Designing a minibinder for a DUF2922 domain-containing protein from Selenomonadales

Target sequence: MAKTLEMVFKTEADKELSISLAEPRDNLTRSEVESVMNQLIAKNAIASTNGKLAAVADVKIRTTDKTSLL

Starting binder: SNRDRAEMRGLVEEVGALVGASESEVRSIVHLMESKQPRRLFRAKLEELAKTKDKKIGQEIIDVALGVANLVPPPSQ

Predicted complex (target, then binder):
């Protein structure tokens, strides 16, 4: 079972920007992830062509089941 | 690409050295940057820091990158 953590931000230009991390830790809490996302926003840590990161838009884990051809 | 990953490793090592990050901290961030999206998103800020040598901002960025790296399992030995 493969997992992807998707961290979705809203930018100052009202666009979405996401960072996807493969194989996140199994014991992550939403609070841990949001804390990291808030630091990315507060420190202006990553560049975006659509303006600065402004807010958390969504946090989700996508799980892929590789056996579902049947 | 391999070249893109190598360039990013160099940037992380340079900014890490600027702020006195440990080898373990640098390794964790380099491992994070093996993925394309973190590389793309952090590259501009790391390039800026390599140029400006701003230790305070450099430390803040290294700390945030370590936070992101902690969302995944540590690199295998």

The structures here are computed rather than measured, so every effect on binding is a prediction too.

Round 1. The starting binder serves as the reference, and the replacement is F42→V, in its helix 3. The phenylalanine rests against the target's L40 and I46. With valine, the binder is predicted to bind much more weakly, and it no longer has a reliable modeled position on the target. Valine is hydrophobic too, but it is far shorter, so it probably cannot fill the space the ring occupies. The reference stays.

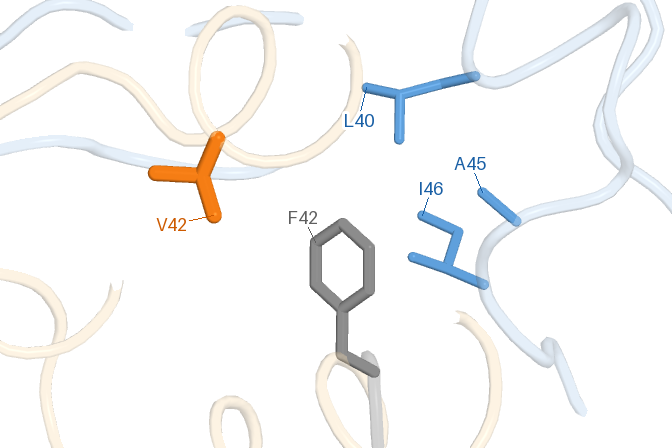
F42→V, laid onto the reference's pose near target L40, A45 and I46, with the old side chain in gray, the new one in orange and target residues in blue. Only one of the repeated predictions is pictured each time, with dashes for its possible hydrogen bonds; the discussion ignores those that don't recur across predictions.

Round 2. Q37→M/G67→F changes helices 3 and 4 of the binder. Q37 hydrogen-bonds to the backbone of target S20, while G67 only grazes target V36. The pair is computed to be unfavorable and is dropped. M37 lies against target L21 and F67 against target V36 and Q39, and the binder's K36 gains a backbone hydrogen bond with target A22. However, methionine cannot reproduce the glutamine's hydrogen bond, binder E60 loses its salt bridge to target K43, and binder L71 parts from target L5 and M7. The added bulk may shift the binder, trading established contacts for less useful ones.

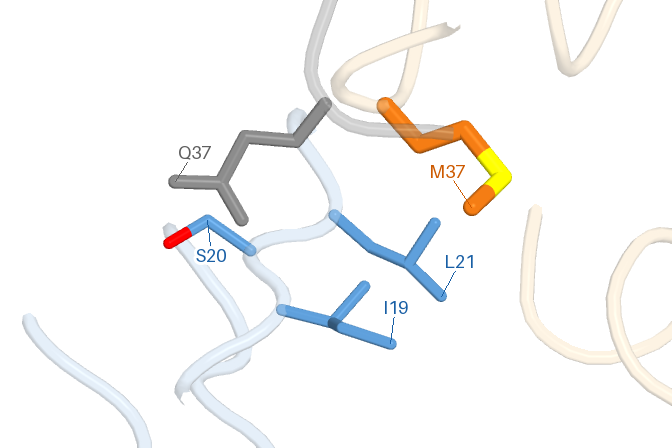
Q37→M near target I19, S20 and L21, with the old binder laid onto the new pose.

Round 3. Both replacements in I61→W/V64→W fall in helix 4, where I61 touches target A45 and V64 meets target Q39, L40 and K43. Predicted binding is much weaker, so the reference is unchanged. W61 finds no lasting partner, and W64 reaches target L40 and A45 but not Q39 or K43. Two tryptophans about a helical turn apart are probably more than this surface can accommodate, though their separate effects are unknown.

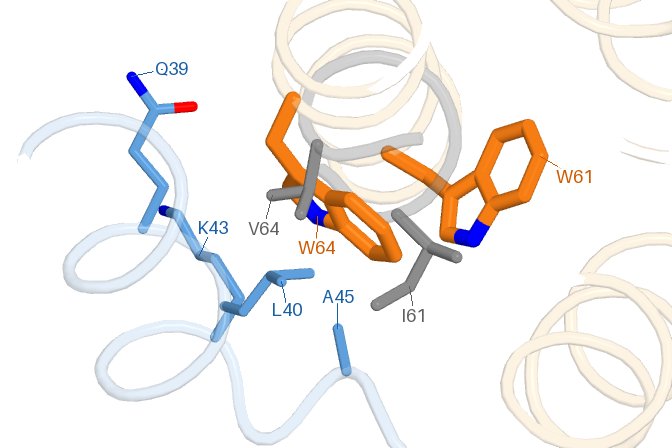
I61→W/V64→W with target Q39, L40, K43 and A45.

Round 4. G67→V/V72→W alters the glycine beside target V36 and a valine in the binder's final loop that contacts target L21. This combination is computed to be strongly unfavorable and is set aside. Locally it looks productive: V67 meets target V36 and Q39, while W72 covers target L21 and A22 and hydrogen-bonds to the backbone of A22 and E23. Elsewhere, binder Q37 loses its bond to target S20, and binder E60 leaves target K43. As in round 2, larger side chains may gain nearby contacts by unsettling the overall fit.

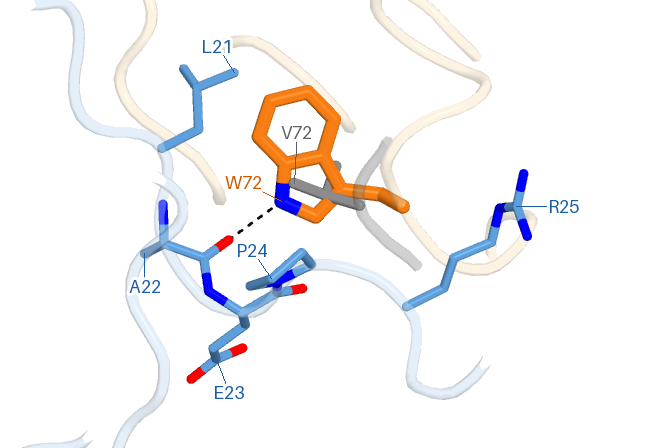
V72→W with target L21, A22, E23, P24 and R25.

Round 5. In E60→D/I61→L, the helix 4 residues replaced are the glutamate paired with target K43 and the isoleucine against target A45. Predicted binding is essentially unchanged, and the reference is kept. D60 retains the salt bridge and L61 still touches A45, as might be expected when charge and hydrophobic character are conserved. Binder Q37 loses its bond to target S20 without an evident net cost.

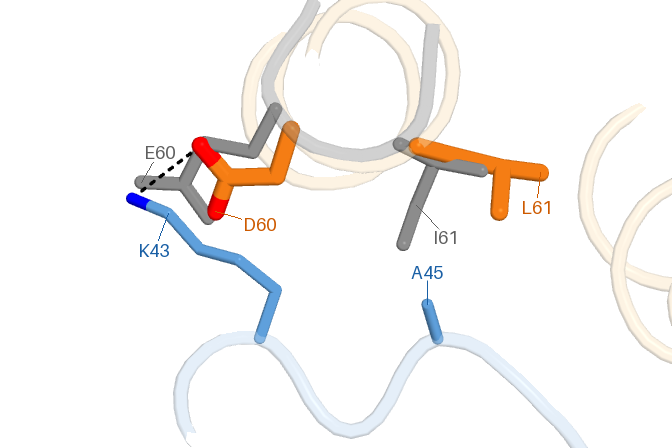
E60→D/I61→L with target K43 and A45.

Round 6. A44→V/V64→A enlarges a helix 3 residue that brushes target A47 and shrinks the helix 4 valine against target Q39, L40 and K43. The variant is predicted to bind about as tightly as the reference and is not adopted. V44 makes fuller contact with target A47, and binder K45 now meets target N44 and I46. A64 only skims the target, and binder E60 loses its salt bridge. Either the gains offset the losses, or the valine at 64 and the salt bridge contribute little.

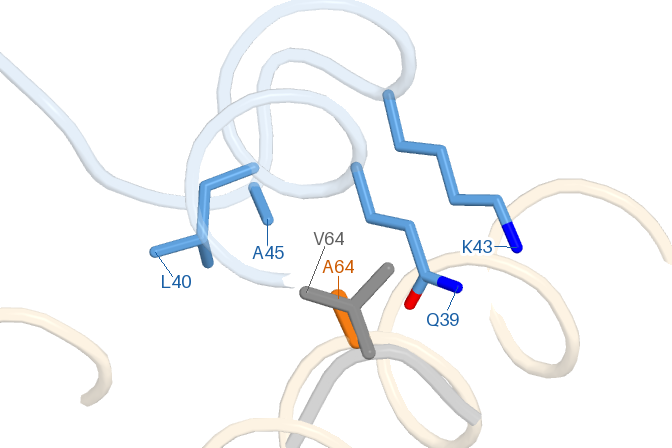
V64→A with target Q39, L40, K43 and A45.

Round 7. E48→L/V72→L replaces a helix 3 glutamate that has no persistent target contact and the loop valine against target L21. The result is predicted to bind more tightly and becomes the reference. L48 also stays clear of the target, and L72 keeps the contact with L21. Binder Q37 adds a hydrogen bond to the backbone of target S18, and binder P73 now touches target P24. Leucine may seat the loop better at 72 or stabilize the helix at 48, but the contacts do not show which replacement matters.

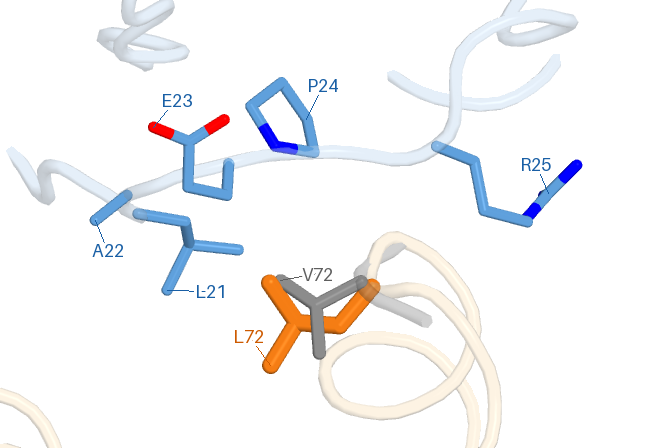
V72→L with target L21, A22, E23, P24 and R25.

Round 8. F42→I/G67→V acts on the binder's phenylalanine against target I46 and its glycine near target V36. The pair is computed to be highly unfavorable, with no dependable bound arrangement, and is discarded. Either replacement could be responsible. Isoleucine removes the ring, as valine does in round 1, and all the variants so far with a side chain at 67 are predicted to bind more weakly, although each carries a second change.

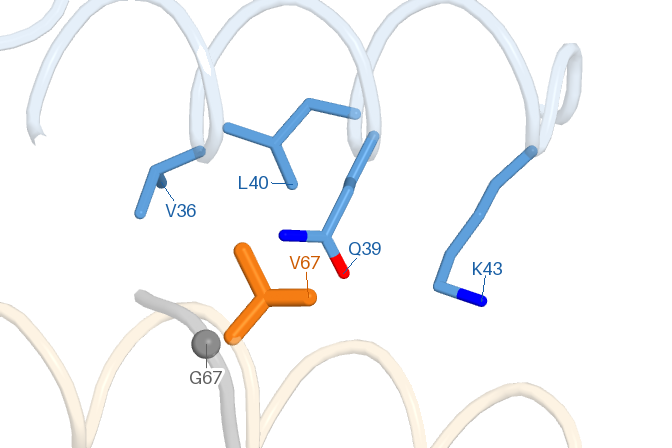
G67→V with target V36, Q39, L40 and K43.

Round 9. L32→I/K45→L involves two binder residues with only glancing contacts: L32 in helix 2 with target L21, and K45 in helix 3 with target N44 and A45. The variant is predicted to bind far more weakly, and the reference stands. I32 has no stable contact, and L45 just brushes target L40 and A45. Binder P38 moves against target L21, while binder Q37 loses its bonds to target S18 and S20 and binder F42 leaves target I46. These changes suggest that helix 3 shifts, so even marginal residues may help position those doing the work.

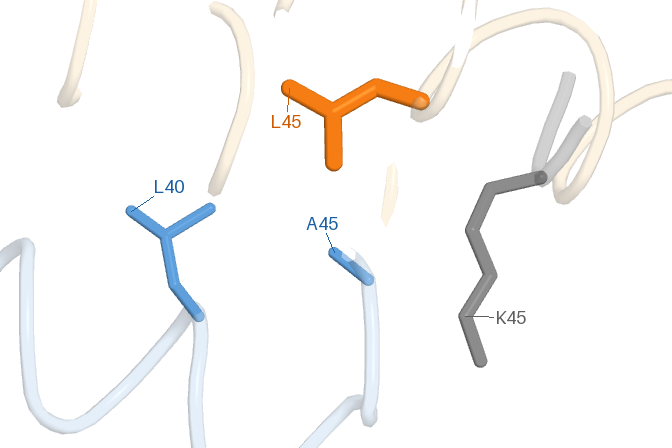
K45→L near target L40 and A45, with the old binder laid onto the new pose.

Round 10. I57→R/V64→A changes helix 4 at an isoleucine with no regular target partner and at the valine touching target Q39, L40, K43 and A45. This pair is computed to be favorable and is carried into the new reference. R57 hydrogen-bonds to the backbone of target K43 and N44, where a target helix gives way to a loop, and binder F42 and K45 settle against target A45. A64 makes only light contact, and binder E60 loses its salt bridge. Arginine is well suited to donating hydrogen bonds to the carbonyls at a helix end. Since V64→A also appears in the neutral round 6, R57 is a plausible source of the gain, but it is never tested alone.

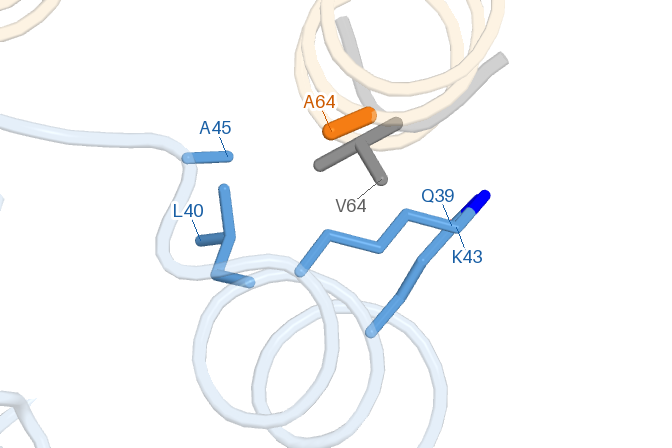
V64→A with target Q39, L40, K43 and A45.

Round 11. In L41→F/L71→R, the helix 3 leucine at 41 contacts target I19 and I46 and shares a backbone hydrogen bond with target A47. The helix 4 leucine at 71 sits among target L5, M7, L21, L28, V33 and V36, with a backbone bond to target R25. Predicted binding is far weaker, no trustworthy complex emerges, and the reference remains. Burying a charged arginine in such a hydrophobic pocket should be costly, though the larger ring at 41 could also interfere.

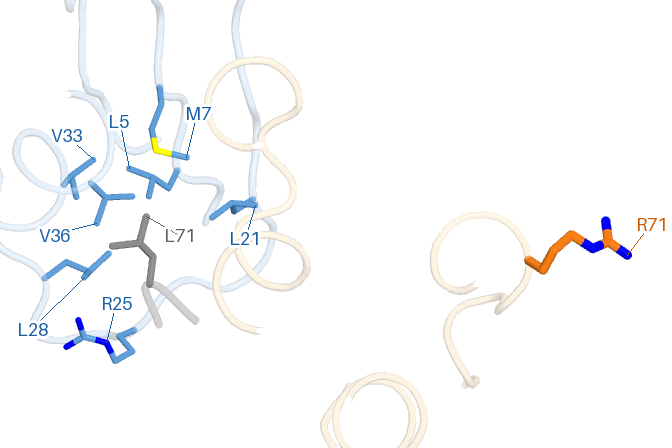
L71→R, laid onto the reference's pose among target L5, M7, L21, R25, L28, V33 and V36.

Round 12. N70→Y/L72→D flanks the binder's L71. N70, at the end of helix 4, hydrogen-bonds through its backbone to target R25, and L72 lies against target L21. The replacements are computed to be strongly unfavorable and are not kept. With the binder's placement uncertain, there are no new contacts to interpret. Aspartate would put a charge against a hydrophobic side chain, and tyrosine might disturb the helix end.

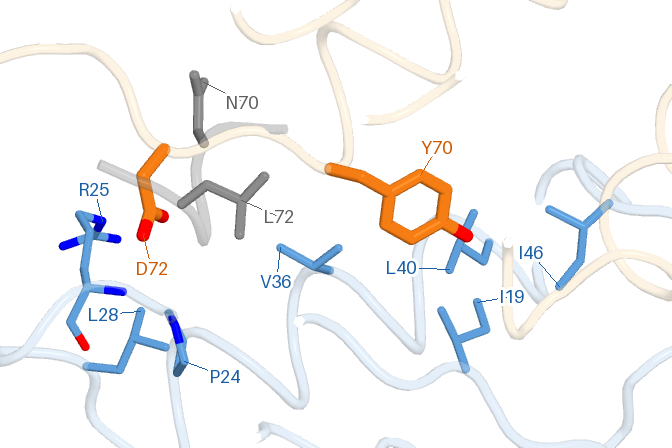
N70→Y/L72→D, laid onto the reference's pose with target I19, P24, R25, L28, V36, L40 and I46.

Round 13. Q37→V/V68→I replaces the helix 3 glutamine that bonds to the backbone of target S18 and S20 and touches I19, along with the helix 4 valine against target L21, V36 and L40. This variant is predicted to bind more weakly, leaving the reference in place. V37 only grazes target I19 and S20, I68 keeps L21 and L40 but loses V36, and binder F42 leaves target A45. As with methionine in round 2, a nonpolar side chain at 37 cannot hydrogen-bond to the target's strand, which may explain part of the loss.

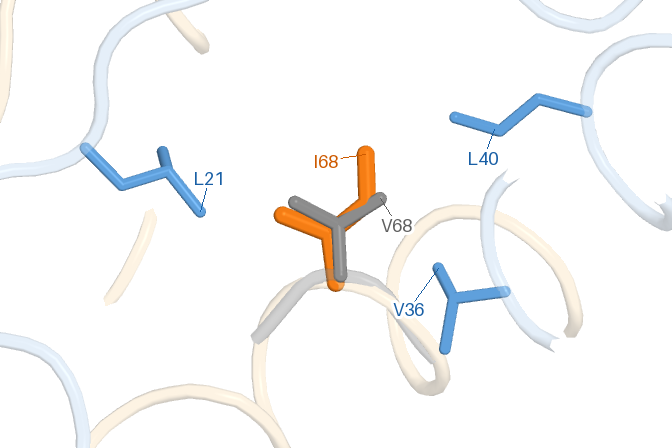
V68→I with target L21, V36 and L40.

Round 14. I61→V shortens the helix 4 residue touching target A45. The replacement is computed to be roughly neutral, so isoleucine stays. V61 makes only faint contact with A45. Together with the leucine of round 5, this suggests that the position tolerates modest aliphatic side chains and that its exact fit matters little.

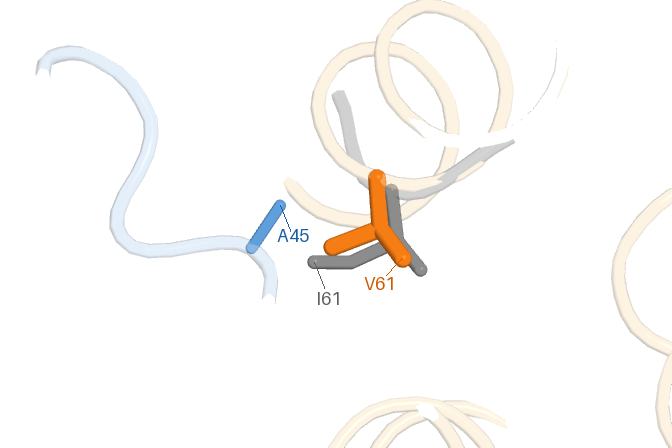
I61→V with target A45.

Round 15. F42→H exchanges the binder's ring against target A45 and I46 for a smaller, polar one. The histidine variant is predicted to bind much more weakly, lacks a well-defined bound position and is dropped. A ring alone appears insufficient. Valine, isoleucine and histidine all offer less nonpolar surface than phenylalanine, which is probably what this site needs.

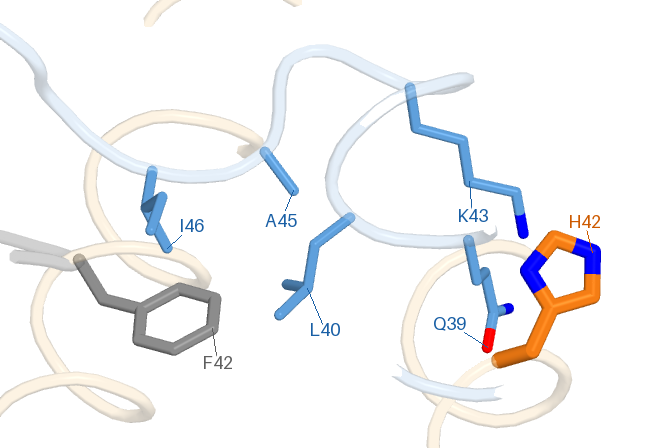
F42→H, laid onto the reference's pose near target Q39, L40, K43, A45 and I46.

Round 16. P38→I replaces a helix 3 proline that lightly touches target L21. On its own, this replacement is computed to be favorable, and it enters the reference. I38 makes fuller contact with L21, which binder V68, L71 and L72 also meet. The longer hydrophobic side chain probably covers that leucine more completely, and removing proline may also change the local backbone.

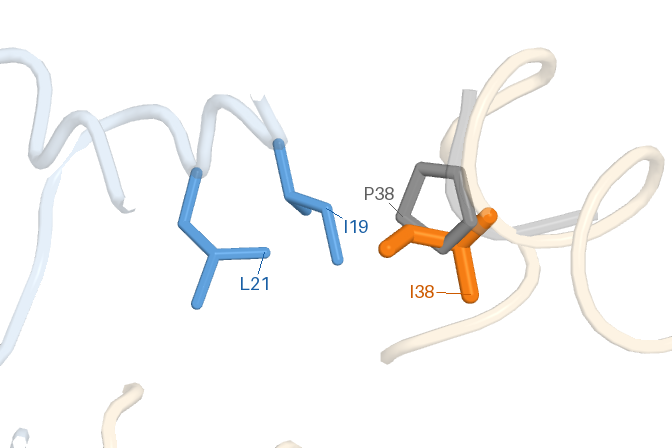
P38→I with target I19 and L21.

The best design overall comes from round 16 and carries P38→I/E48→L/I57→R/V64→A/V72→L. It is predicted to bind much more tightly than the starting binder, and its interface is modeled with confidence.

Final binder: SNRDRAEMRGLVEEVGALVGASESEVRSIVHLMESKQIRRLFRAKLELLAKTKDKKRGQEIIDAALGVANLLPPPSQ

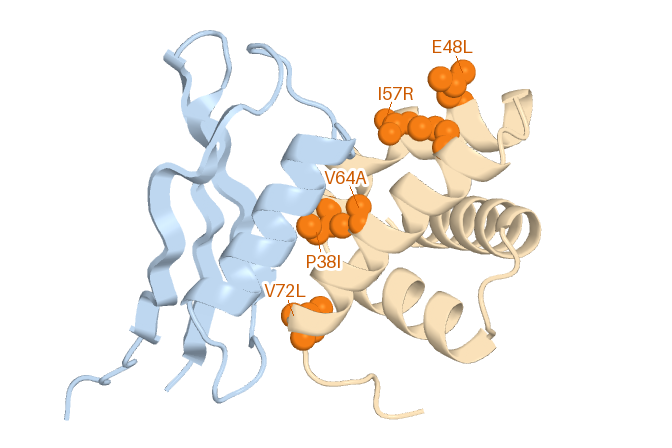
The whole final complex, with the target in pale blue, the binder in pale orange and the side chains that differ from the start as orange spheres.

For this target, the predictions favor a hydrophobic center made of binder helices 3 and 4 and the final loop. L71 occupies the pocket formed by target L5, M7, L21, L28, V33 and V36, while aliphatic side chains at binder positions 38, 68 and 72 surround target L21. Binder L41 and F42 cover the region around target I46. The clearest evidence, from single replacements, supports phenylalanine at 42 and isoleucine over proline at 38.

Around that center, the favored designs hydrogen-bond to the target's backbone: binder Q37 to S18 and S20, and binder R57 to K43 and N44. The binder's own backbone adds bonds from position 41 to target A47 and from 70 and 71 to target R25. Binder K45 seems worth keeping beside target N44, A45 and I46. Position 61 accepts modest aliphatic residues, 64 can be as small as alanine, and the salt bridge from binder E60 to target K43 appears dispensable.

The predictions argue against smaller or more polar residues at binder position 42. Less directly, since these come from paired replacements, they also discourage charges at 71 and 72, nonpolar residues at 37, tryptophans at 61, 64 and 72, and valine or phenylalanine in place of the glycine at 67.